Supplementary note: edits to an 89-residue minibinder against a nucleotidyl transferase domain protein from Myxococcota

The target was the polymerase nucleotidyl transferase domain-containing protein from Myxococcota, of which the sequence used may be a single domain.

Target sequence: MPLPPHVAASLARFRASLVARFEGRVRETTLFGSYARGEAHEDSDVDVLVVVDDLTESERREVMDLSWAADYADPDGEWAGLSPLPFSTADVARLRSLERRLWTEIARDGVPL

Starting binder sequence: ELKELVELFEKLLPIFYRQMQEYKYRILTLDDDDEDEEEEEEKLDGFRGFFKYNFRLFKKAKSAGNYEGLKIVKLGFLAFFEKFLDFVD

Folding the sequences together gives this model.
């Protein structure tokens, strides 16, 4: 299912900024949630799993700041509502093994960006 | 005065947005999956919807140079931010 143009544009800006900041450390960017299921509404979050090698707490906050900047840059003043979930590679591997609802959903519905 | 108000918004909005994202991160990573988690996420979605609405009003008032409009949006954000802080604690 195609994303709304402003959402796709914001995701593209976000991904570009992640690559610029973290370079080869970016291991995964995966769309999940209602947009991945084709069930999104105008007010839905754009949920994105972000996996970065050796991500620190400070860098986790930087990922959130990058998503804000990507949304804020929309030339028409639209707000996609990017909602990143940033994890280190080690943390996501551990969390996936716990088979909680979130990780089952991502495994089921996730769309690699 | 208009410039000062716009600068205030541009400093505060990302801070507020980050707090909403941090709360979502905590809900999704530290709590067990259950009905309460879904309720908390729904309430958070409501706050994010109000953020989107007021953000659009901010951008519209900013682009129009509408100082009175910006003052009204400021009051809305402050009231909303106060309610959000009560919600998270």
């Amino acid at each position: 299912m195609p994303l709304p143009p402003h959402v796709a544009a914001s995701l593209a800006r976000f991904r570009a900024s992640l690559v610029a900041r973290f370079e080869g450390r970016v291991r995964e960017t995966t769309l999940f949630g209602s947009y991945a299921r084709g069930e999104a509404h105008e007010d839905s979050d754009v949920d994105v799993l972000v996996v970065v090698d050796d991500l620190t707490e400070s860098e986790r906050r930087e990922v959130m700041d990058l998503s804000w900047a990507a949304d804020y840059a929309d030339p028409d003043g639209e707000w996609a509502g990017l909602s990143p979930l940033p994890f280190s590679t080690a943390d996501v591997a551990r969390l996936r093994s716990l088979e909680r609802r979130l990780w089952t959903e991502i495994a089921r519905d996730g769309v690699p960006l | 005065e208009l410039k000062e108000l716009v600068e205030l918004f541009e400093k505060l909005l990302p801070i507020f947005y980050r707090q909403m994202q941090e709360y979502k991160y905590r809900i999704l990573t530290l709590d067990d999956d259950d009905e309460d988690e879904e309720e908390e996420e729904e309430k958070l979605d409501g706050f994010r919807g109000f953020f989107k609405y007021n953000f659009r009003l901010f951008k519209k008032a900013k682009s129009a140079g509408n100082y009175e409009g910006l003052k009204i949006v400021k009051l809305g954000f402050l009231a909303f931010f106060e309610k959000f802080l009560d919600f998270v604690d």

All structures described here were computed, and every gain or loss in binding is likewise a prediction, not a measurement.

The first mutant carried one edit, K52N, in the second helix of the binder. It was more likely to bind than the starting design, by the model, and became the baseline. K52 had hydrogen-bonded to the backbone of target E42 and packed against target W79. N52 instead bonded to the backbone of D43 and to D45 and W79, while resting on D43 and W79. Elsewhere, binder Q21 gained hydrogen bonds to S83 and to the backbone of P84, though Y25 lost its contact with P86 and F51 its contact with W79. A likely reason for the gain is that asparagine, short and polar, can hydrogen-bond to several groups in this polar loop while still touching the tryptophan.

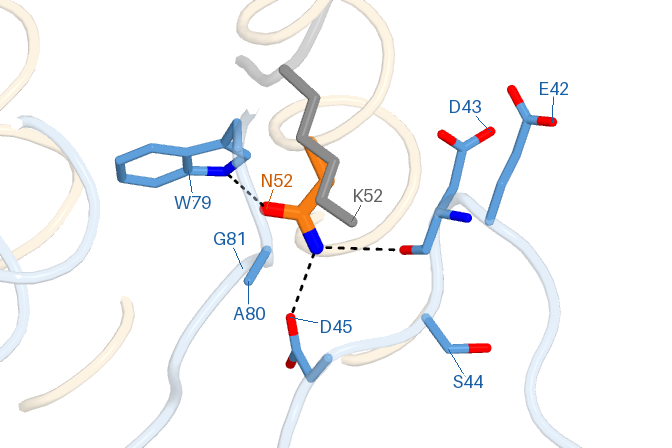
Close-up of K52N, with the old side chain in gray, the new one in orange and target residues including D43, D45 and W79 in blue. Throughout, dashed lines are the polar contacts of just the one model drawn; only those that persist from model to model count as bonds in the text.

The second mutant combined K24R, in the first helix, with D33N, in the loop between the helices. By the score it was level with the baseline, which stayed in place. K24 had formed salt bridges with target D45 and D47 and a hydrogen bond to S83. R24 kept the bridge to D47 and the bond to S83, lost the bridge to D45, and packed on L85. Residue 33 made no steady contact with the target in either form. Arginine and lysine are both long and positively charged, which probably explains why so little changed.

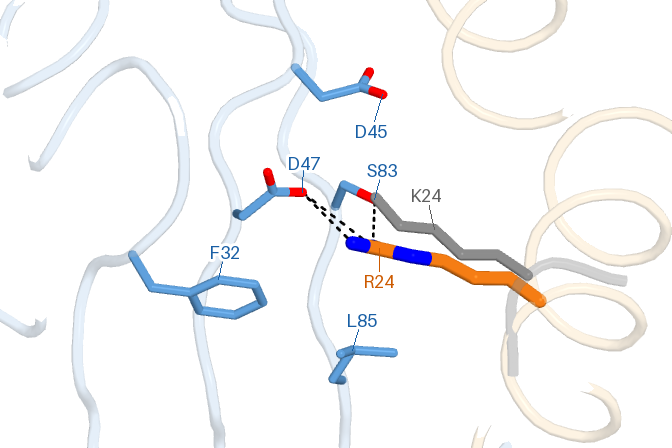
Close-up of K24R, drawn with target residues D45, D47, S83 and L85.

D31P, in the same binder loop, was tried next. The model rated this mutant about as likely to bind as the baseline, so the edit was not carried forward. In the baseline, the backbone of D31 hydrogen-bonded to target R100. P31 lost that bond and was left with only slight contact with the arginine. Binder K59 also lost its hydrogen bond to the backbone of E78. The even result suggests that the backbone bond at position 31 contributed little to the predicted binding.

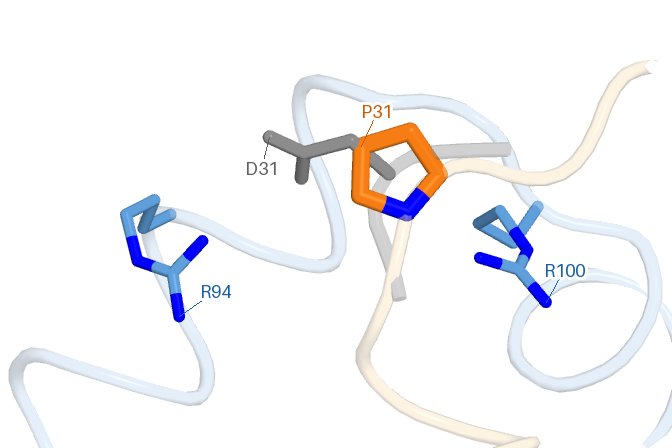
Close-up of D31P, drawn with target residues R94 and R100.

The next edit was K59L, in the second helix. This mutant was superior to the baseline by the score and replaced it. K59 had hydrogen-bonded to the backbones of target Y72 and E78 and had packed on Y72, G77 and W79. L59 kept only the packing on Y72, and binder Y53 lost its contact with D43. The list of contacts therefore grew shorter as the ranking improved, so the contacts alone don't account for the result. One plausible reason is that a nonpolar leucine suits the aromatic ring of Y72 better than a charged lysine does.

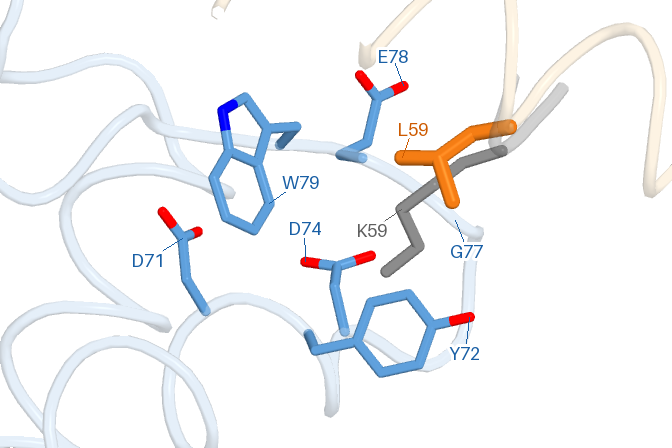
Close-up of K59L, drawn with target residues that include Y72, G77, E78 and W79.

P14A altered the first helix where it meets target W68. The mutant was less likely to bind than the baseline, by the model, and proline was retained. Both P14 and A14 packed on W68, so the contact survived in name. Binder Y53 regained its contact with D43, while R48 lost a hydrogen bond to the backbone of L82. Alanine is smaller than proline, and it may simply have covered less of the large tryptophan.

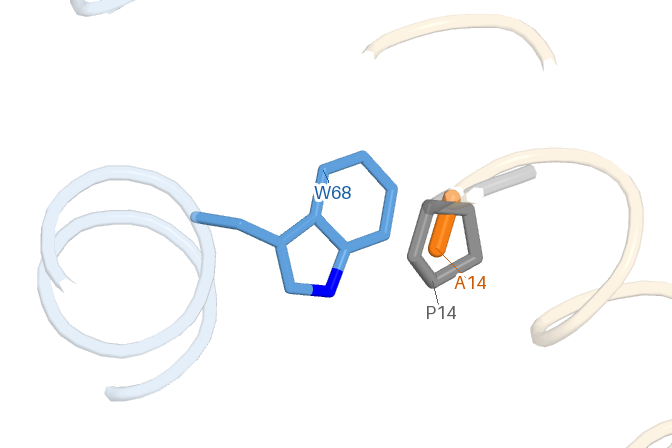
Close-up of P14A, drawn with target residue W68.

L28A, near the end of the first helix, also replaced a side chain with a smaller one. Here the mutant was more likely to bind than the baseline, by the model, and the edit was carried forward. L28 had packed on target L85 and L102. A28 kept L85 and gave up L102, but its backbone now hydrogen-bonded to R100 and W103. Binder K24 also gained a hydrogen bond to the backbone of S83. The smaller side chain may have left room for the helix to settle closer to the target, though this is an inference from size alone.

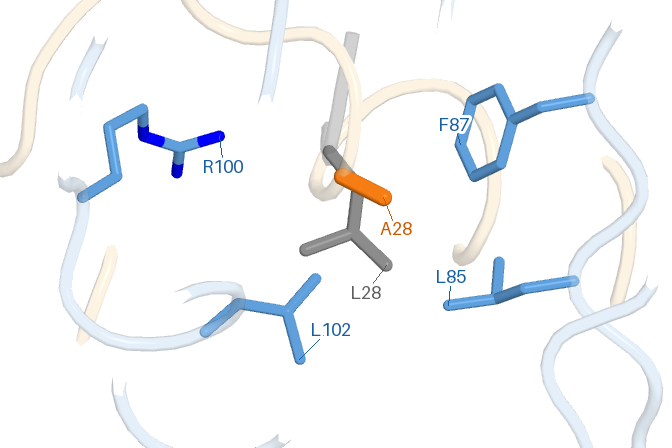
Close-up of L28A, drawn with target residues L85, F87, R100 and L102.

Two edits were then made together: I27L in the first helix and F55I in the second. The double mutant was superior by the score and became the new baseline. The backbone of I27 had hydrogen-bonded to target R100, whereas L27 had no steady contact with the target. F55 had packed on W68, Y72 and W79; I55 kept the two tryptophans and lost the tyrosine. Around it, binder F58 came to pack on Y72 and L59 on W79. These neighbors may have made up for what the smaller isoleucine gave up. Because the edits were never separated, the gain belongs to the pair and can't be assigned to either one.

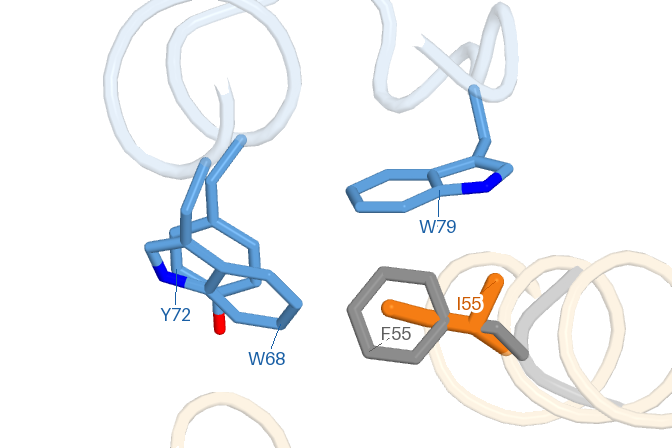
Close-up of F55I, drawn with target residues W68, Y72 and W79.

R48M removed a positive charge from the second helix. The mutant came out even with the baseline by the score, and arginine was kept. R48 had formed a salt bridge with target D45, packed on it, and hydrogen-bonded to the backbones of G81 and L82. M48 retained only the packing on D45. In other parts of the interface, binder Y17 gained contact with W79 and E41 gained a salt bridge with R100, while Q21 lost its bond to the backbone of P84. The new contacts may have offset the lost ones, but the contacts don't settle the matter.

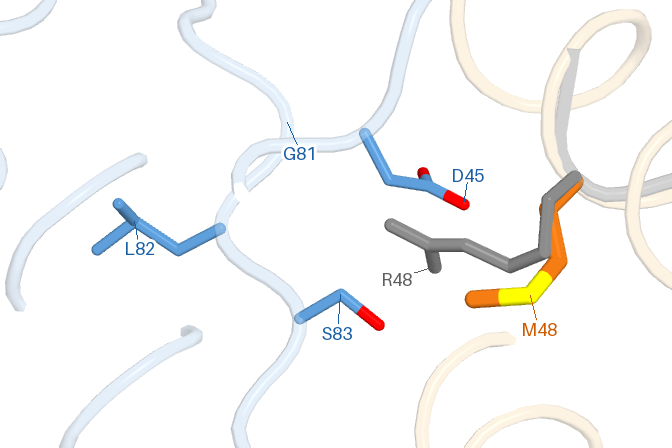
Close-up of R48M, drawn with target residues D45, G81, L82 and S83.

The following mutant paired D32E, in the loop, with G49L, in the second helix. It was no more and no less likely to bind than the baseline, by the model, and neither edit was adopted. Residue 32 made only slight contact with target R100 as either acid. G49 had scarcely reached target D43, whereas L49 packed on it, as did binder Y53. The extra contact brought no predicted benefit, perhaps because a nonpolar leucine has little to offer a charged aspartate.

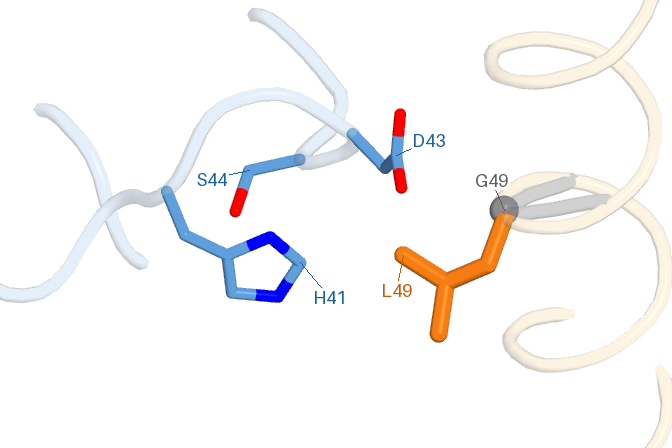
Close-up of G49L, drawn with target residues H41, D43 and S44.

Y25V replaced an aromatic residue in the first helix with a smaller aliphatic one. By the score, the mutant and the baseline were nearly equal, and tyrosine stayed. Y25 and V25 packed on the same two target residues, R60 and F87, and no other contact was recorded as changing. The result suggests that an aromatic ring is not essential here and that a modest nonpolar side chain can serve against F87.

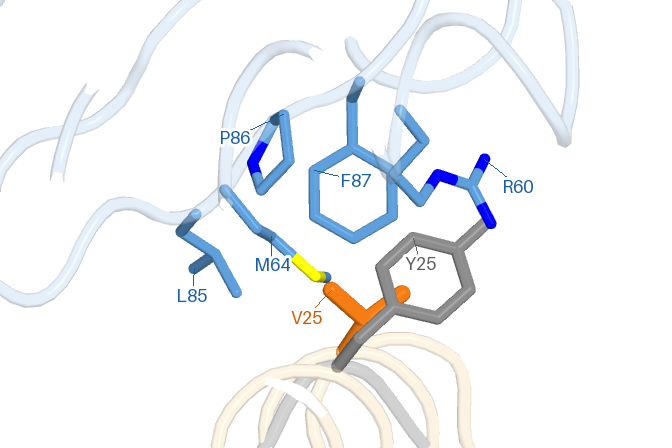
Close-up of Y25V, drawn with target residues R60, M64, L85, P86 and F87.

Y53H, in the second helix, likewise left the prediction about where it was, and the baseline stood. Y53 had made only slight contact with target D43, while H53 packed on it. Nothing else in the interface was recorded as different. As with G49L, more contact with D43 did not translate into a better ranking, which suggests that touching this residue is worth little unless the side chain also bonds well nearby.

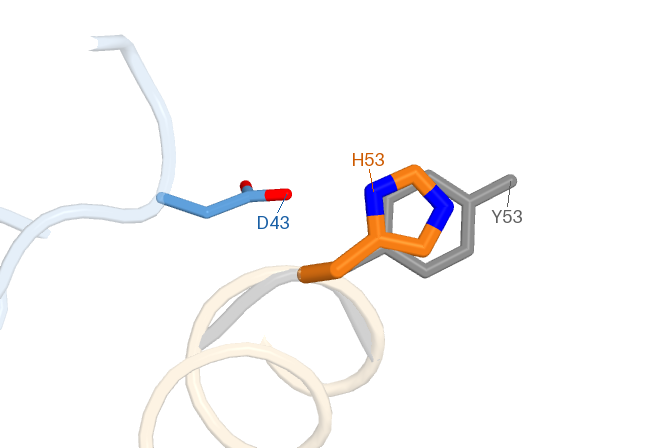
Close-up of Y53H, drawn with target residue D43.

Next came E10I in the first helix together with N52L in the second. This double mutant was inferior to the baseline by the score and was set aside. E10 had hydrogen-bonded to target Y72 and packed on it; I10 kept only the packing. N52 had bonded to the backbone of D43 and to D45 and W79; L52 still lay against D43 and W79 but made none of those bonds. Binder R48 also lost its bonds to the backbones of G81 and L82, while R56 gained one to the backbone of W79. Both edits exchanged a polar side chain for one that can't hydrogen-bond, a likely source of the loss, but this mutant can't show which mattered more.

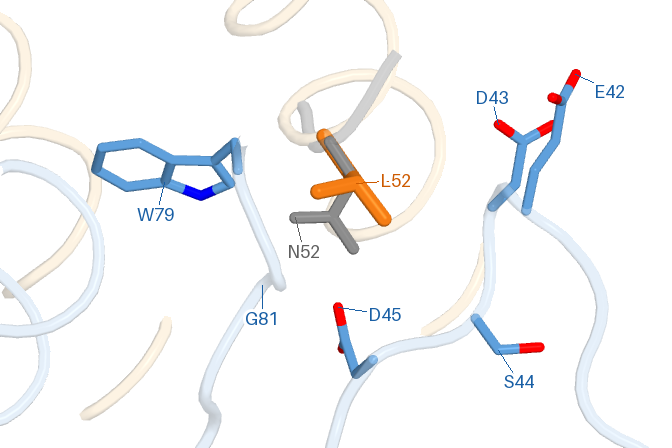
Close-up of N52L, drawn with target residues that include E42, D43, D45 and W79.

D31V returned to the binder loop. The mutant matched the baseline closely, by the model, and aspartate remained. In this baseline, D31 formed a salt bridge with target R94 and packed on L98. V31 lost the bridge, kept L98, and gained a backbone hydrogen bond to R100. Valine's nonpolar side chain suits a leucine, which may have balanced the lost charge pairing. Together with D31P, this points to a position that accepts quite different side chains.

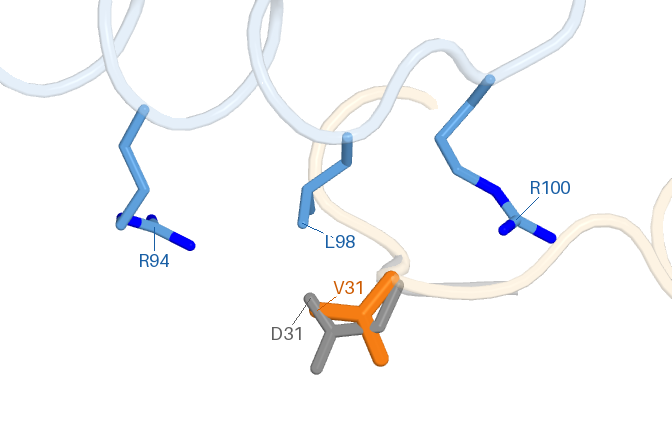
Close-up of D31V, drawn with target residues R94, L98 and R100.

E22R reversed a charge in the first helix. Even so, the mutant was about as likely to bind as the baseline, by the model, and the edit was not kept. E22 had formed a salt bridge with target R60 and packed on M64. R22 had no bridge and only slight contact with M64, although binder Y25 gained a hydrogen bond to R60. Placing a positive charge near an arginine would ordinarily be expected to cost something, and the contacts don't fully explain why no cost appeared.

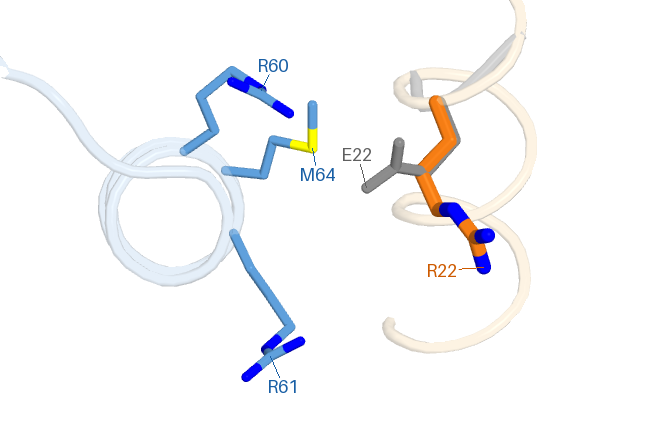
Close-up of E22R, drawn with target residues R60, R61 and M64.

K24Q neutralized a residue already seen as arginine in an earlier mutant. The score put it level with the baseline, and lysine was retained. K24 had a salt bridge with target D47, hydrogen bonds to S83 and to its backbone, and packing on L85. Q24 kept the bond to the S83 side chain and the contact with L85, but lost the other two interactions. Binder R48 also lost its bond to the backbone of G81. Glutamine is polar enough to hold S83, which may be most of what this position needs.

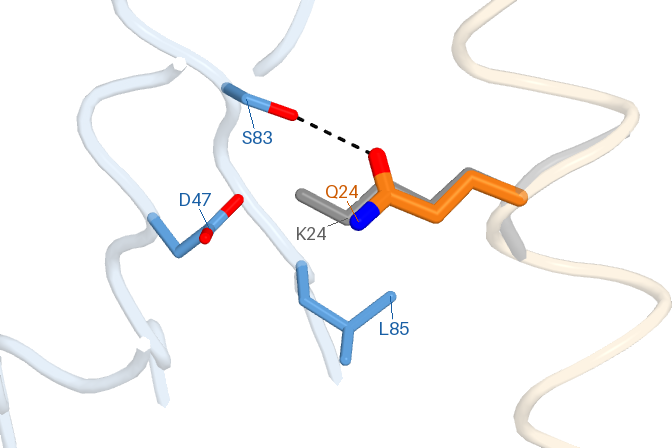
Close-up of K24Q, drawn with target residues D47, S83 and L85.

N52I tested position 52 by itself. The mutant was less likely to bind than the baseline, by the model, and asparagine stayed. I52 still packed on target D43 and W79, but every hydrogen bond made by N52 was gone: those to the D43 backbone, to D45 and to W79. Binder R48 again lost its bonds to the backbones of G81 and L82, and R56 again gained one to the backbone of W79. With the nonpolar contacts intact and the polar ones missing, the likeliest reason for the drop is the loss of hydrogen bonding.

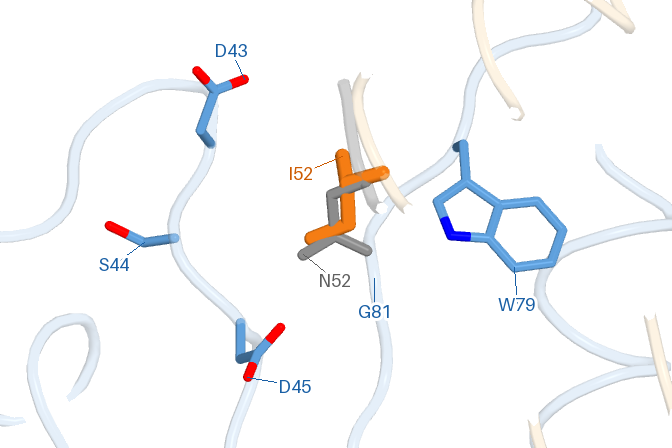
Close-up of N52I, drawn with target residues D43, S44, D45, W79 and G81.

Another double mutant joined E10A, in the first helix, to R56M, in the second. It was inferior by the score, and the baseline was unchanged. A10 lost the hydrogen bond to target Y72 and nearly all contact with it. R56 had formed salt bridges with E42 and D43, bonded to the backbone of E42, and packed on E42 and W79; M56 kept only W79. Binder F58 and L59 also lost their contacts with Y72. Removing a positive charge from beside two acids is a plausible cost, but so is the loss at position 10, and the two can't be told apart.

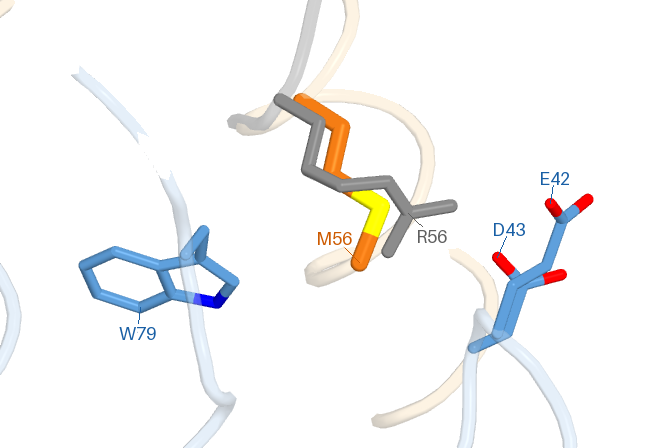
Close-up of R56M, drawn with target residues E42, D43 and W79.

The best design overall was therefore the mutant that introduced I27L and F55I on top of K52N, K59L and L28A. By the score it was far superior to the starting design, and its interface was predicted with confidence.

Best binder sequence: ELKELVELFEKLLPIFYRQMQEYKYRLATLDDDDEDEEEEEEKLDGFRGFFNYNIRLFLKAKSAGNYEGLKIVKLGFLAFFEKFLDFVD

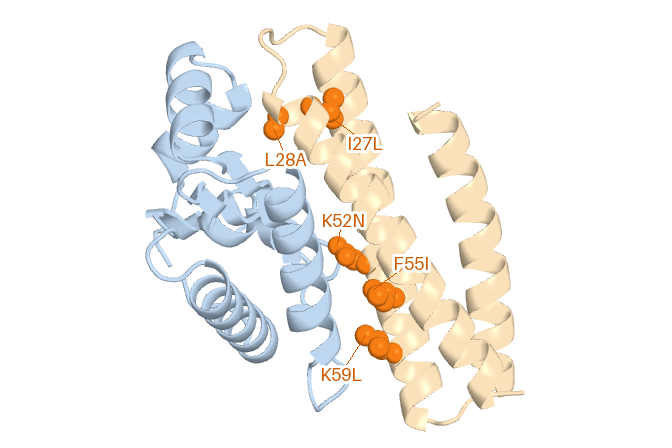
The whole complex of the best design, with the target in pale blue, the binder in pale orange and the side chains that differ from the start as orange spheres.

For this target, the predictions favor a binder whose two helices cover the aromatic residues W68, Y72 and W79 and also meet the polar loop around E42, D43 and D45. The clearest lesson is at position 52, facing that loop: a small polar asparagine was preferred to lysine and to isoleucine, and leucine also fared worse when paired with E10I. Hydrogen bonding appears to matter there, and packing alone did not replace it.

Against the aromatic residues, the predictions favor proline at position 14 over alanine, and nonpolar leucine at position 59 over lysine. Isoleucine at position 55 was favored only in company with I27L, so its own share is unknown. Bigger was not always better: at position 28, beside L85, alanine was preferred to leucine.

Glutamate at position 10, which bonds to Y72, and arginine at position 56, which pairs with E42 and D43, are sensible to keep. The evidence is weaker, since each was changed only alongside another edit.

Positions 22, 24, 25, 31, 48 and 53 tolerated the replacements tried, and several of those replacements lost a salt bridge at no predicted cost. A charge pair at these sites should not be assumed to be essential. What the predictions advise against is a nonpolar side chain at position 52, a smaller residue in place of P14, and judging an edit by its number of contacts alone.